Side-chain substitutions in a minibinder against C2CD3

The target was human C2 domain-containing protein 3 (C2CD3).

Target sequence: SSGLLDVGLRYRRSPRTAEGVLAARTVSISVQIIRACGLQAAAKALAEREPALQFSATVGVNASVTTHLSFLPQGEQRRTHPVACSFCPEFSHHVEFTCNLVTQHCSGEACFLAELLEFAEVIFAVYHENTKSASDIISIESCKEYLLGVVKVPTKELLIKRSGITGWY

Starting binder sequence: SEKVVIYVRGDDPRKLWEIAKKVLEEARKLGLEVWVEYDPKTGTLIILVTGDSPEELEKAVELAKEIAEKYGAKVEVRRE

Modelled complex:
């Protein structure tokens, strides 16, 4: 892919405490969405068939990023605030997914989180968003947002690396 | 924060592009956030400017009007 997204993933168990039975049953998966770059090329490619992107592809996109953990429902996805008119936005956004170590939503069977993480992904979707005022005032049938790219980061390395996964994707 | 929407209409998309670039540059020097959209159906450039300083927002509006007039474009401003 031509676009780059600077992200970090961490796997954190609840610390052991006097109240630790409940805390020991959950895990936090922390996701950092730090910044993106290379968005002009994606915007220009899309603008070839989306005339509304013509100016954004030359001056900057209003970027936001959704984050979805693949084994969670789509409704659990999270979204950064948009960063106005830039091809290299800084998001500095943090998302935390709290997961049970043992779950029962896998076909009625009990399932360890580690089994899910072995094949799961964190899915980042990068969008260009219309301005709120423009969409409220102008009677056009254009989309309120345009997908610029998708980044998928496998979670299985979290089972091995305590320091987590970080870098550009 | 406060926001202003600037609508710019003209016959020449290249002139609208130049207006957008110049307004973006000047508004950012004033410490304002700038959002740019284009409506191809009406040939309208939409510039949304936001910030915490009403004084700087009004300077951006006046600069946008001056820039657009140099290119022969029509300007409409809405304040929110």
């Amino acid at each position: 892919s031509s676009g780059l997204l600077d992200v970090g993933l961490r796997y954190r168990r609840s610390p052991r405490t006097a109240e630790g039975v409940l805390a020991a049953r959950t895990v936090s998966i922390s996701v950092q969405i730090i910044r993106a770059c290379g968005l002009q090329a994606a915007a220009k490619a899309l603008a070839e068939r989306e005339p509304a992107l013509q100016f954004s592809a030359t001056v900057g996109v209003n970027a936001s990023v959704t984050t979805h953990l693949s084994f969670l429902p789509q409704g659990e996805q999270r979204r950064t605030h948009p960063v106005a008119c830039s091809f290299c936005p800084e998001f500095s956004h943090h998302v935390e997914f709290t997961c049970n170590l043992v779950t029962q939503h896998c076909s009625g069977e009990a399932c360890f989180l580690a089994e899910l993480l072995e094949f799961a992904e964190v899915i980042f979707a990068v969008y260009h968003e219309n301005t709120k005022s423009a969409s409220d005032i102008i009677s056009i049938e254009s989309c309120k947002e345009y997908l610029l790219g998708v980044v998928k980061v496998p979670t299985k390395e979290l089972l091995i690396k305590r320091s987590g996964i970080t870098g550009w994707y | 924060s406060e926001k202003v929407v600037i609508y710019v209409r003209g016959d020449d998309p290249r002139k609208l592009w130049e207006i957008a670039k110049k307004v973006l540059e000047e508004a950012r020097k004033l410490g304002l956030e700038v959002w740019v959209e284009y409506d191809p159906k009406t040939g309208t450039l939409i510039i949304l400017v936001t910030g915490d300083s009403p004084e700087e927002l009004e300077k951006a509006v006046e600069l946008a009007k001056e820039i657009a007039e140099k290119y022969g474009a029509k300007v409409e401003v809405r304040r929110e």

All structures and effects on binding described here were computed rather than measured.

1. Leu24→Met, in the binder's first helix, left predicted affinity as poor as it had been. Neither the starting design nor this variant could be placed reliably on the target, so there were no contacts to compare. The more flexible methionine was not kept.

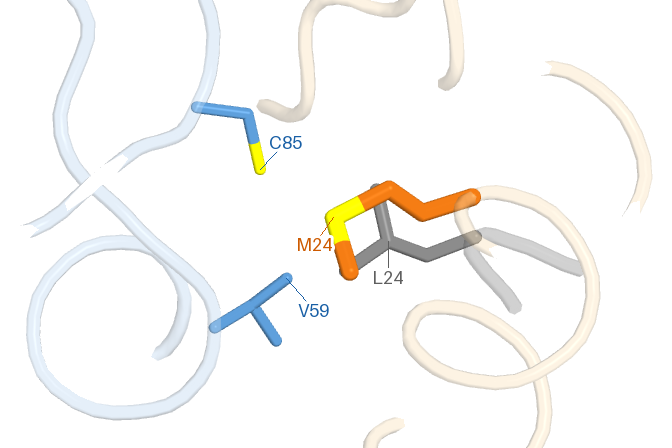
Leu24→Met is shown with target Val59 and Cys85, with the old side chain in gray, the new one in orange and target residues in blue. Here and below, any dashes link polar atoms that lie close in one sampled model; the discussion ignores those that don't recur across predictions.

2. The Leu24→Ile and Glu33→Tyr substitutions together greatly boosted predicted affinity. The binder now took up a defined position, with Ile24 against target Cys85. Tyr33, in its second strand, lay against target Ala84 and hydrogen-bonded to the backbone of target Pro82. A branched hydrocarbon and an aromatic ring plausibly suited this largely nonpolar patch, though neither substitution was tested alone. This became the best design so far.

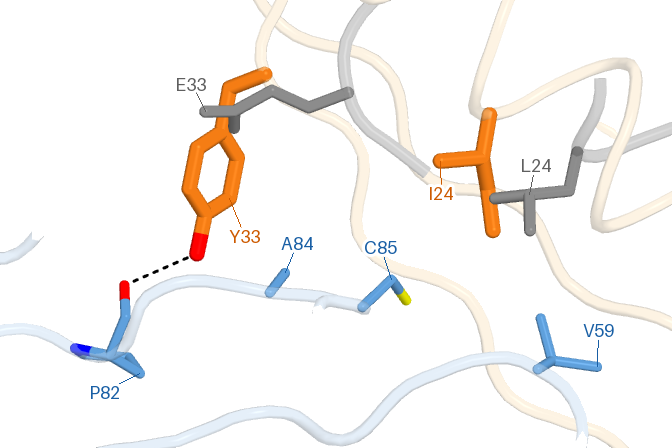
Leu24→Ile and Glu33→Tyr are shown with target Val59, Pro82, Ala84 and Cys85.

3. Bearing Val5→Phe in the first strand and Arg14→Glu in the first helix, the binder was predicted to bind far less strongly. Val5 had touched target Ile138, and the phenylalanine reached Ile137 as well. Position 14 made no lasting contact with either charge. Elsewhere, binder Trp17 left target Gln54, Phe55 and Thr58 for Ser56. That rearrangement along the target helix may have been costly, but it could not be traced to one substitution. Both were dropped.

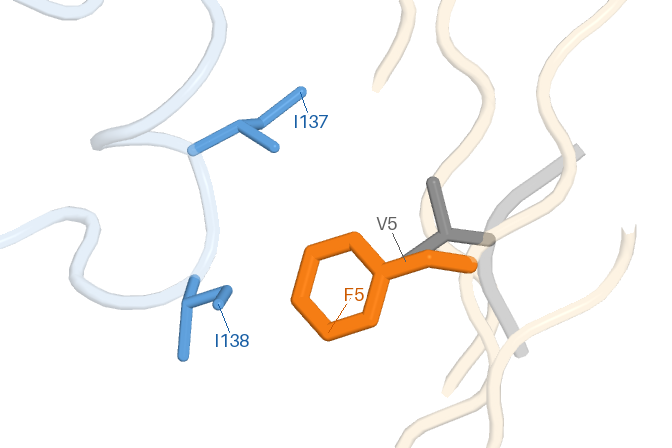
Val5→Phe is shown with target Ile137 and Ile138.

4. Asp11→Leu in a loop, Pro13→Trp in the first helix and Trp35→Ile in the second strand sharply weakened predicted affinity. Binder positions 11 and 13 had made no steady contact, whereas Trp35 had spread across target Asn62, Pro82, Ala84, Glu129, Ile137 and Ile140. The variant had no dependable placement and was discarded. Losing the broad ring was one possible cause, but the simultaneous changes left the question open.

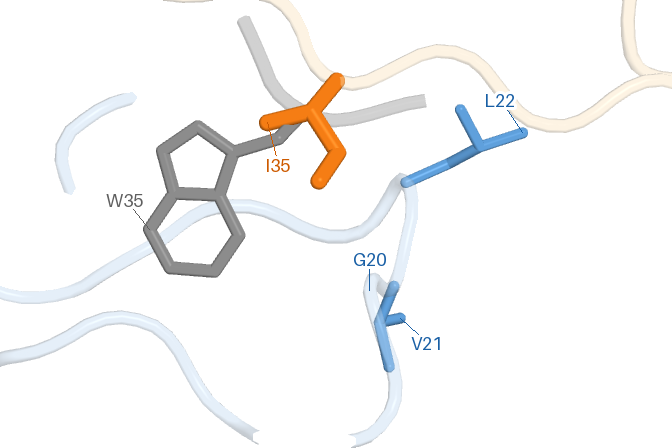
Trp35→Ile is shown with target Gly20, Val21 and Leu22, with the earlier binder overlaid on the new pose.

5. The Trp35→Leu, Glu37→Thr and Leu45→Trp substitutions severely compromised modelled affinity. All three removed interface side chains. Besides the contacts of Trp35, its strand neighbour Glu37 had hydrogen-bonded to the side chain and backbone of target Thr131, and Leu45 in the third strand had rested on target Phe55. No clear binding mode survived, perhaps because too much of the sheet's surface changed shape at once. Variant 2 remained the best design so far.

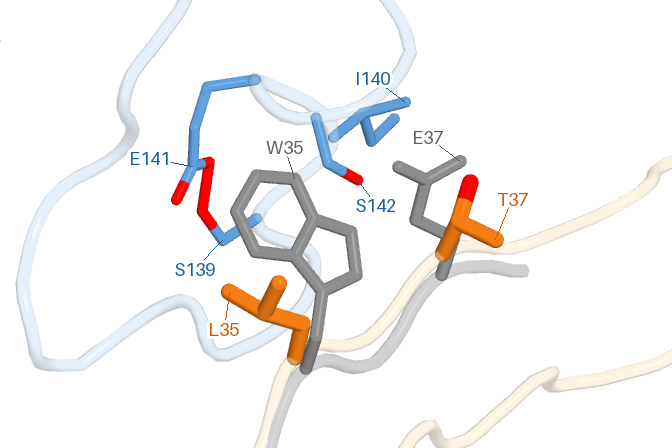
Trp35→Leu and Glu37→Thr are shown with target Ser139, Ile140, Glu141 and Ser142, with the earlier binder overlaid on the new pose.

6. With Pro13→Phe and Trp35→Ile, the binder was predicted to bind more strongly. Phe13 reached target Phe55, where proline had offered no steady contact. Ile35 kept target Asn62, Pro82 and Glu129, and exchanged Ala84, Ile137 and Ile140 for Asn130 and Thr131. The binder shifted, bringing its Trp17, Ile24 and Tyr33 against target Cys85, Ala84 and His81, respectively. An aromatic pairing and a smaller strand residue may together have improved the fit. Both were carried forward, showing that the isoleucine of variant 4 was acceptable in different company.

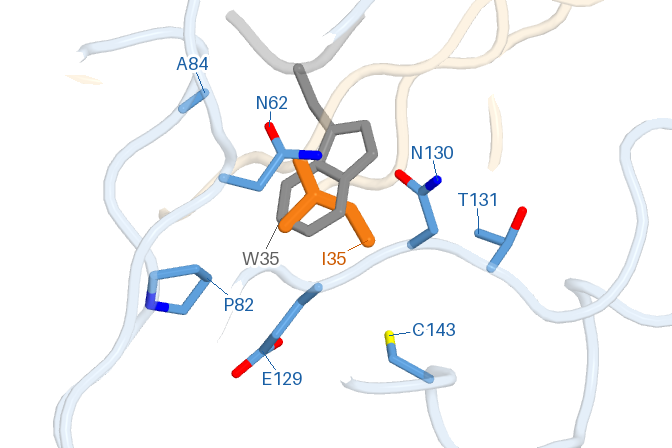
Trp35→Ile is shown with target Asn62, Pro82, Ala84, Glu129, Asn130, Thr131 and Cys143.

7. Tyr7→Leu, Phe13→Tyr and Ile24→Tyr greatly weakened computed affinity. Beforehand, Tyr7 in the binder's first strand had touched target Ile138, Phe13 had met target Phe55, and Ile24 had fitted against target Ala84 and Cys85. Afterwards the binder could not be positioned with confidence. Tyrosine may have been too bulky at position 24, although either of the other changes could have contributed. None was retained.

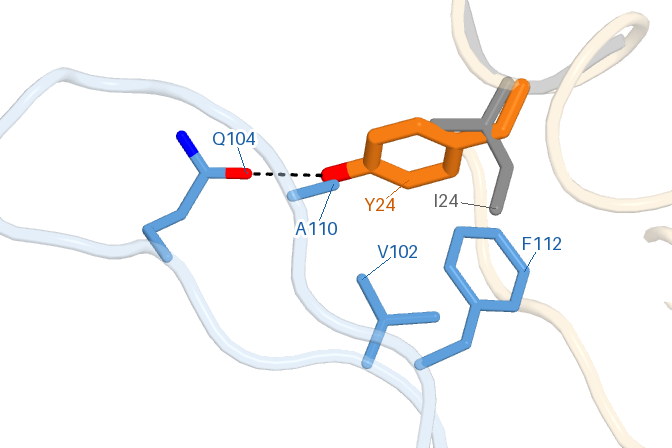
Ile24→Tyr is shown with target Val102, Gln104, Ala110 and Phe112, with the earlier binder overlaid on the new pose.

8. The Glu37→Thr substitution alone compromised predicted affinity. Glutamate had lain against target Asn130 and Thr131, hydrogen-bonding to both the side chain and backbone of the latter. Threonine kept the Asn130 contact and the side-chain bond but lost the rest, probably through its shorter reach. New contacts from binder Tyr7 to target Ile137 and binder Leu45 to target Phe55 apparently did not compensate, and variant 6 stayed ahead.

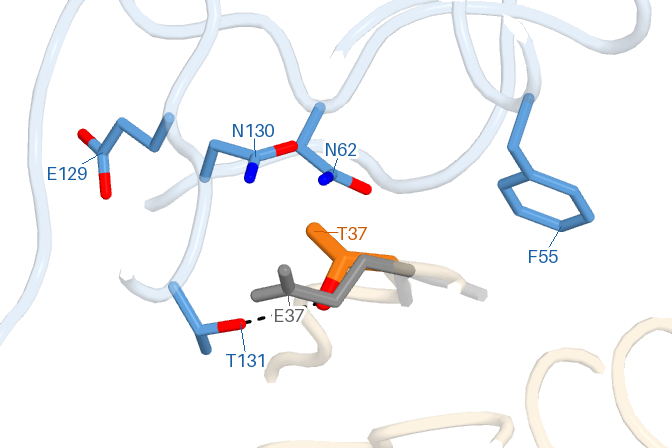
Glu37→Thr is shown with target Phe55, Asn62, Glu129, Asn130 and Thr131.

9. Carrying Glu37→Thr and Ala60→Val, the binder was expected to bind far less strongly, and it no longer settled into a reliable position. Since threonine alone had preserved a defined complex, the further loss pointed to Val60 in the binder's second helix. Ala60 had made no steady target contact, so contacts did not explain this. Valine, being larger and less suited to helices, may have disturbed the binder's own fold. The pair was set aside.

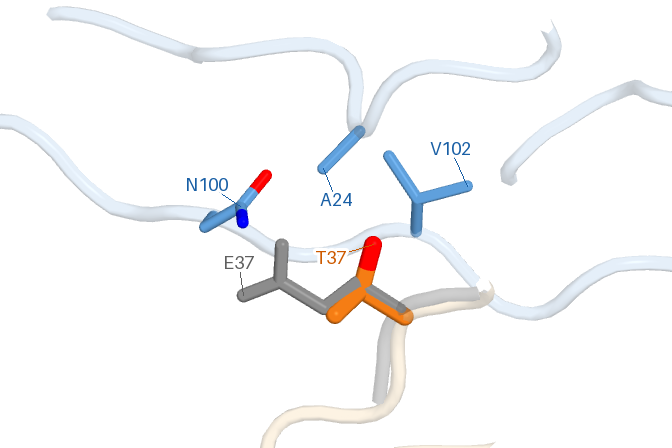
Glu37→Thr is shown with target Ala24, Asn100 and Val102, with the earlier binder overlaid on the new pose.

10. Phe13→Trp combined with Glu37→Thr improved predicted affinity. Trp13 stayed on target Phe55, while Thr37 touched target Asn130 and kept only the backbone hydrogen bond to target Thr131. Binder Leu45 and Ile46 gained contacts with target Phe55 and Thr131, respectively. This variant differed from variant 8 only at position 13, so tryptophan accounted for the turnaround, presumably by offering Phe55 a broader aromatic face. Whether threonine helped in its presence was not tested. Both substitutions entered the best design so far.

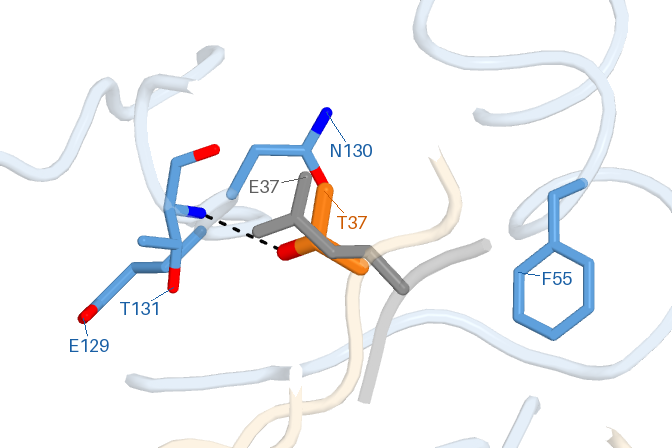
Glu37→Thr is shown with target Phe55, Glu129, Asn130 and Thr131.

11. The Val4→Ile and Asp12→Ser substitutions reduced modelled affinity. Val4, in the binder's first strand, had only grazed target Ile140, and isoleucine made no lasting contact. Neither did loop position 12, before or after. Binder Glu80 lost its contact with target Ile140, while binder Lys3, Tyr7 and Arg78 gained hydrogen bonds to the target backbone. These changes gave no clear reason for the decline, but showed that extra hydrogen bonds need not mean a better design. Neither substitution was kept.

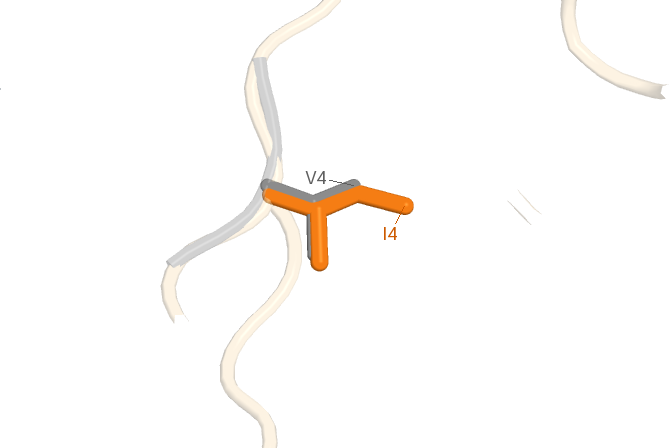
Val4→Ile is shown, with no target residue near enough to be drawn.

12. Bearing the strand substitutions Val4→Ile, Val5→Phe and Val49→Ile, the binder was predicted to bind with about the same strength. Neither isoleucine engaged the target steadily. Position 5 traded target Ile140 for Thr131 and Ser142, while binder Lys3 gained a hydrogen bond to that serine, in what may have been an even exchange. The tolerance of Ile4 here cast some suspicion on Ser12 in the previous variant, without isolating it. The best design so far was unchanged.

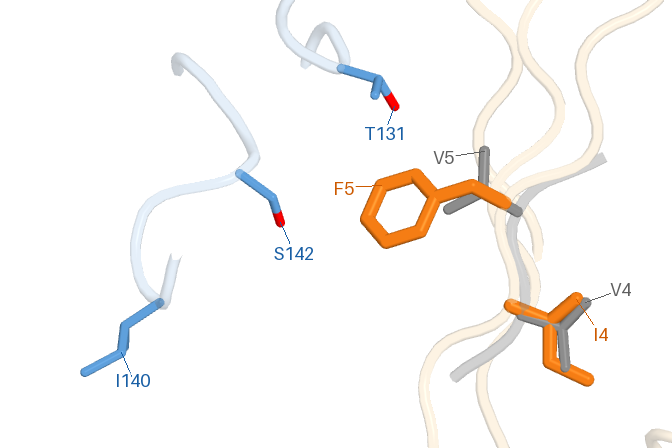
Val5→Phe and Val4→Ile are shown with target Thr131, Ile140 and Ser142.

13. Val8→Ile and Val49→Ile left predicted affinity essentially as it was. These positions, in the binder's first and third strands, had no steady target contact with either side chain, which probably made the small added bulk easy to accept. Binder Lys3 picked up target Glu141 and binder Tyr7 hydrogen-bonded to target Ser135, without evident benefit. The variant was not adopted.

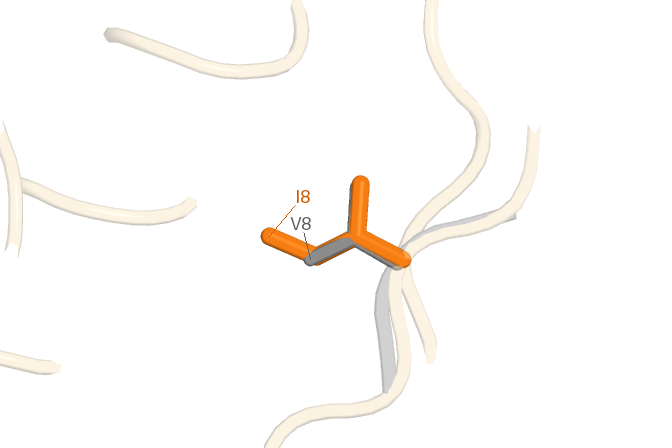
Val8→Ile is shown, with no target residue near enough to be drawn.

14. The Val5→Phe and Val8→Ile substitutions made little difference to computed affinity. Phe5 again met target Thr131 and Ser142 instead of Ile140, and Ile8 stayed out of the interface. The large loss in variant 3 therefore may have reflected Arg14→Glu or the earlier binding geometry, rather than a general intolerance of phenylalanine here. Neither substitution was carried forward.

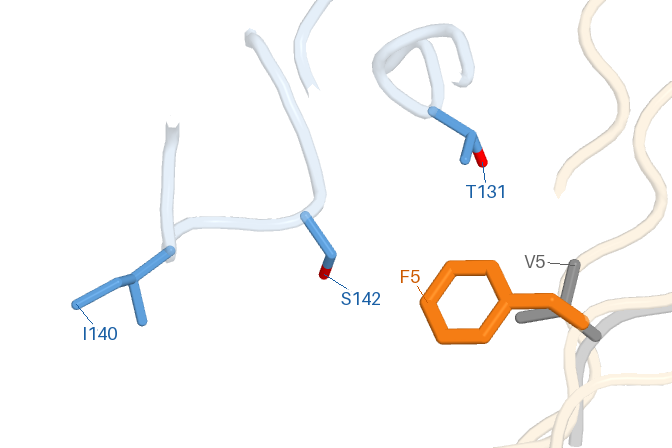
Val5→Phe is shown with target Thr131, Ile140 and Ser142.

The best design overall was variant 10, which differed from the start by Pro13→Trp, Leu24→Ile, Glu33→Tyr, Trp35→Ile and Glu37→Thr. It had a confidently modelled interface and was predicted to bind far better than the starting design.

Final binder sequence: SEKVVIYVRGDDWRKLWEIAKKVIEEARKLGLYVIVTYDPKTGTLIILVTGDSPEELEKAVELAKEIAEKYGAKVEVRRE

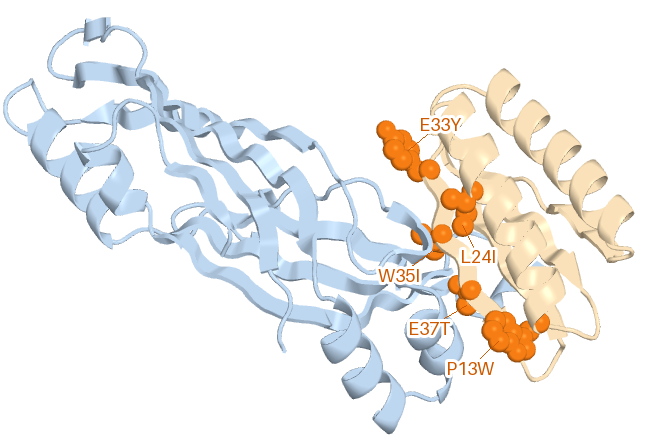
The final complex is shown with the target in pale blue, the binder in pale orange and the side chains that differ from the start as orange spheres.

The predictions favored a binder that covered two largely nonpolar patches of C2CD3. Target Phe55 was surrounded by binder Trp13, Trp17, Val36, Tyr38 and Leu45, with tryptophan preferred over phenylalanine at position 13. The target stretch from His81 to Cys85 suited a branched aliphatic residue at binder position 24 and tyrosine at 33. Along the binder's second strand, the favored design had a compact hydrophobic residue at 35, a backbone hydrogen bond from Val36 to target Asn62, and a polar residue at 37 bonded to target Thr131. Binder Lys3, Val5 and Glu80 met target Ile140, though these contacts appeared more exchangeable.

The predictions argued against shortening binder Glu37 without Trp13 present, and against valine at 60, at least alongside Thr37. Combinations containing Glu14, Tyr24 or Trp45 also fared badly, as did those replacing three established interface residues at once. Swapping valine for isoleucine at strand positions with little or no target contact brought no predicted gain.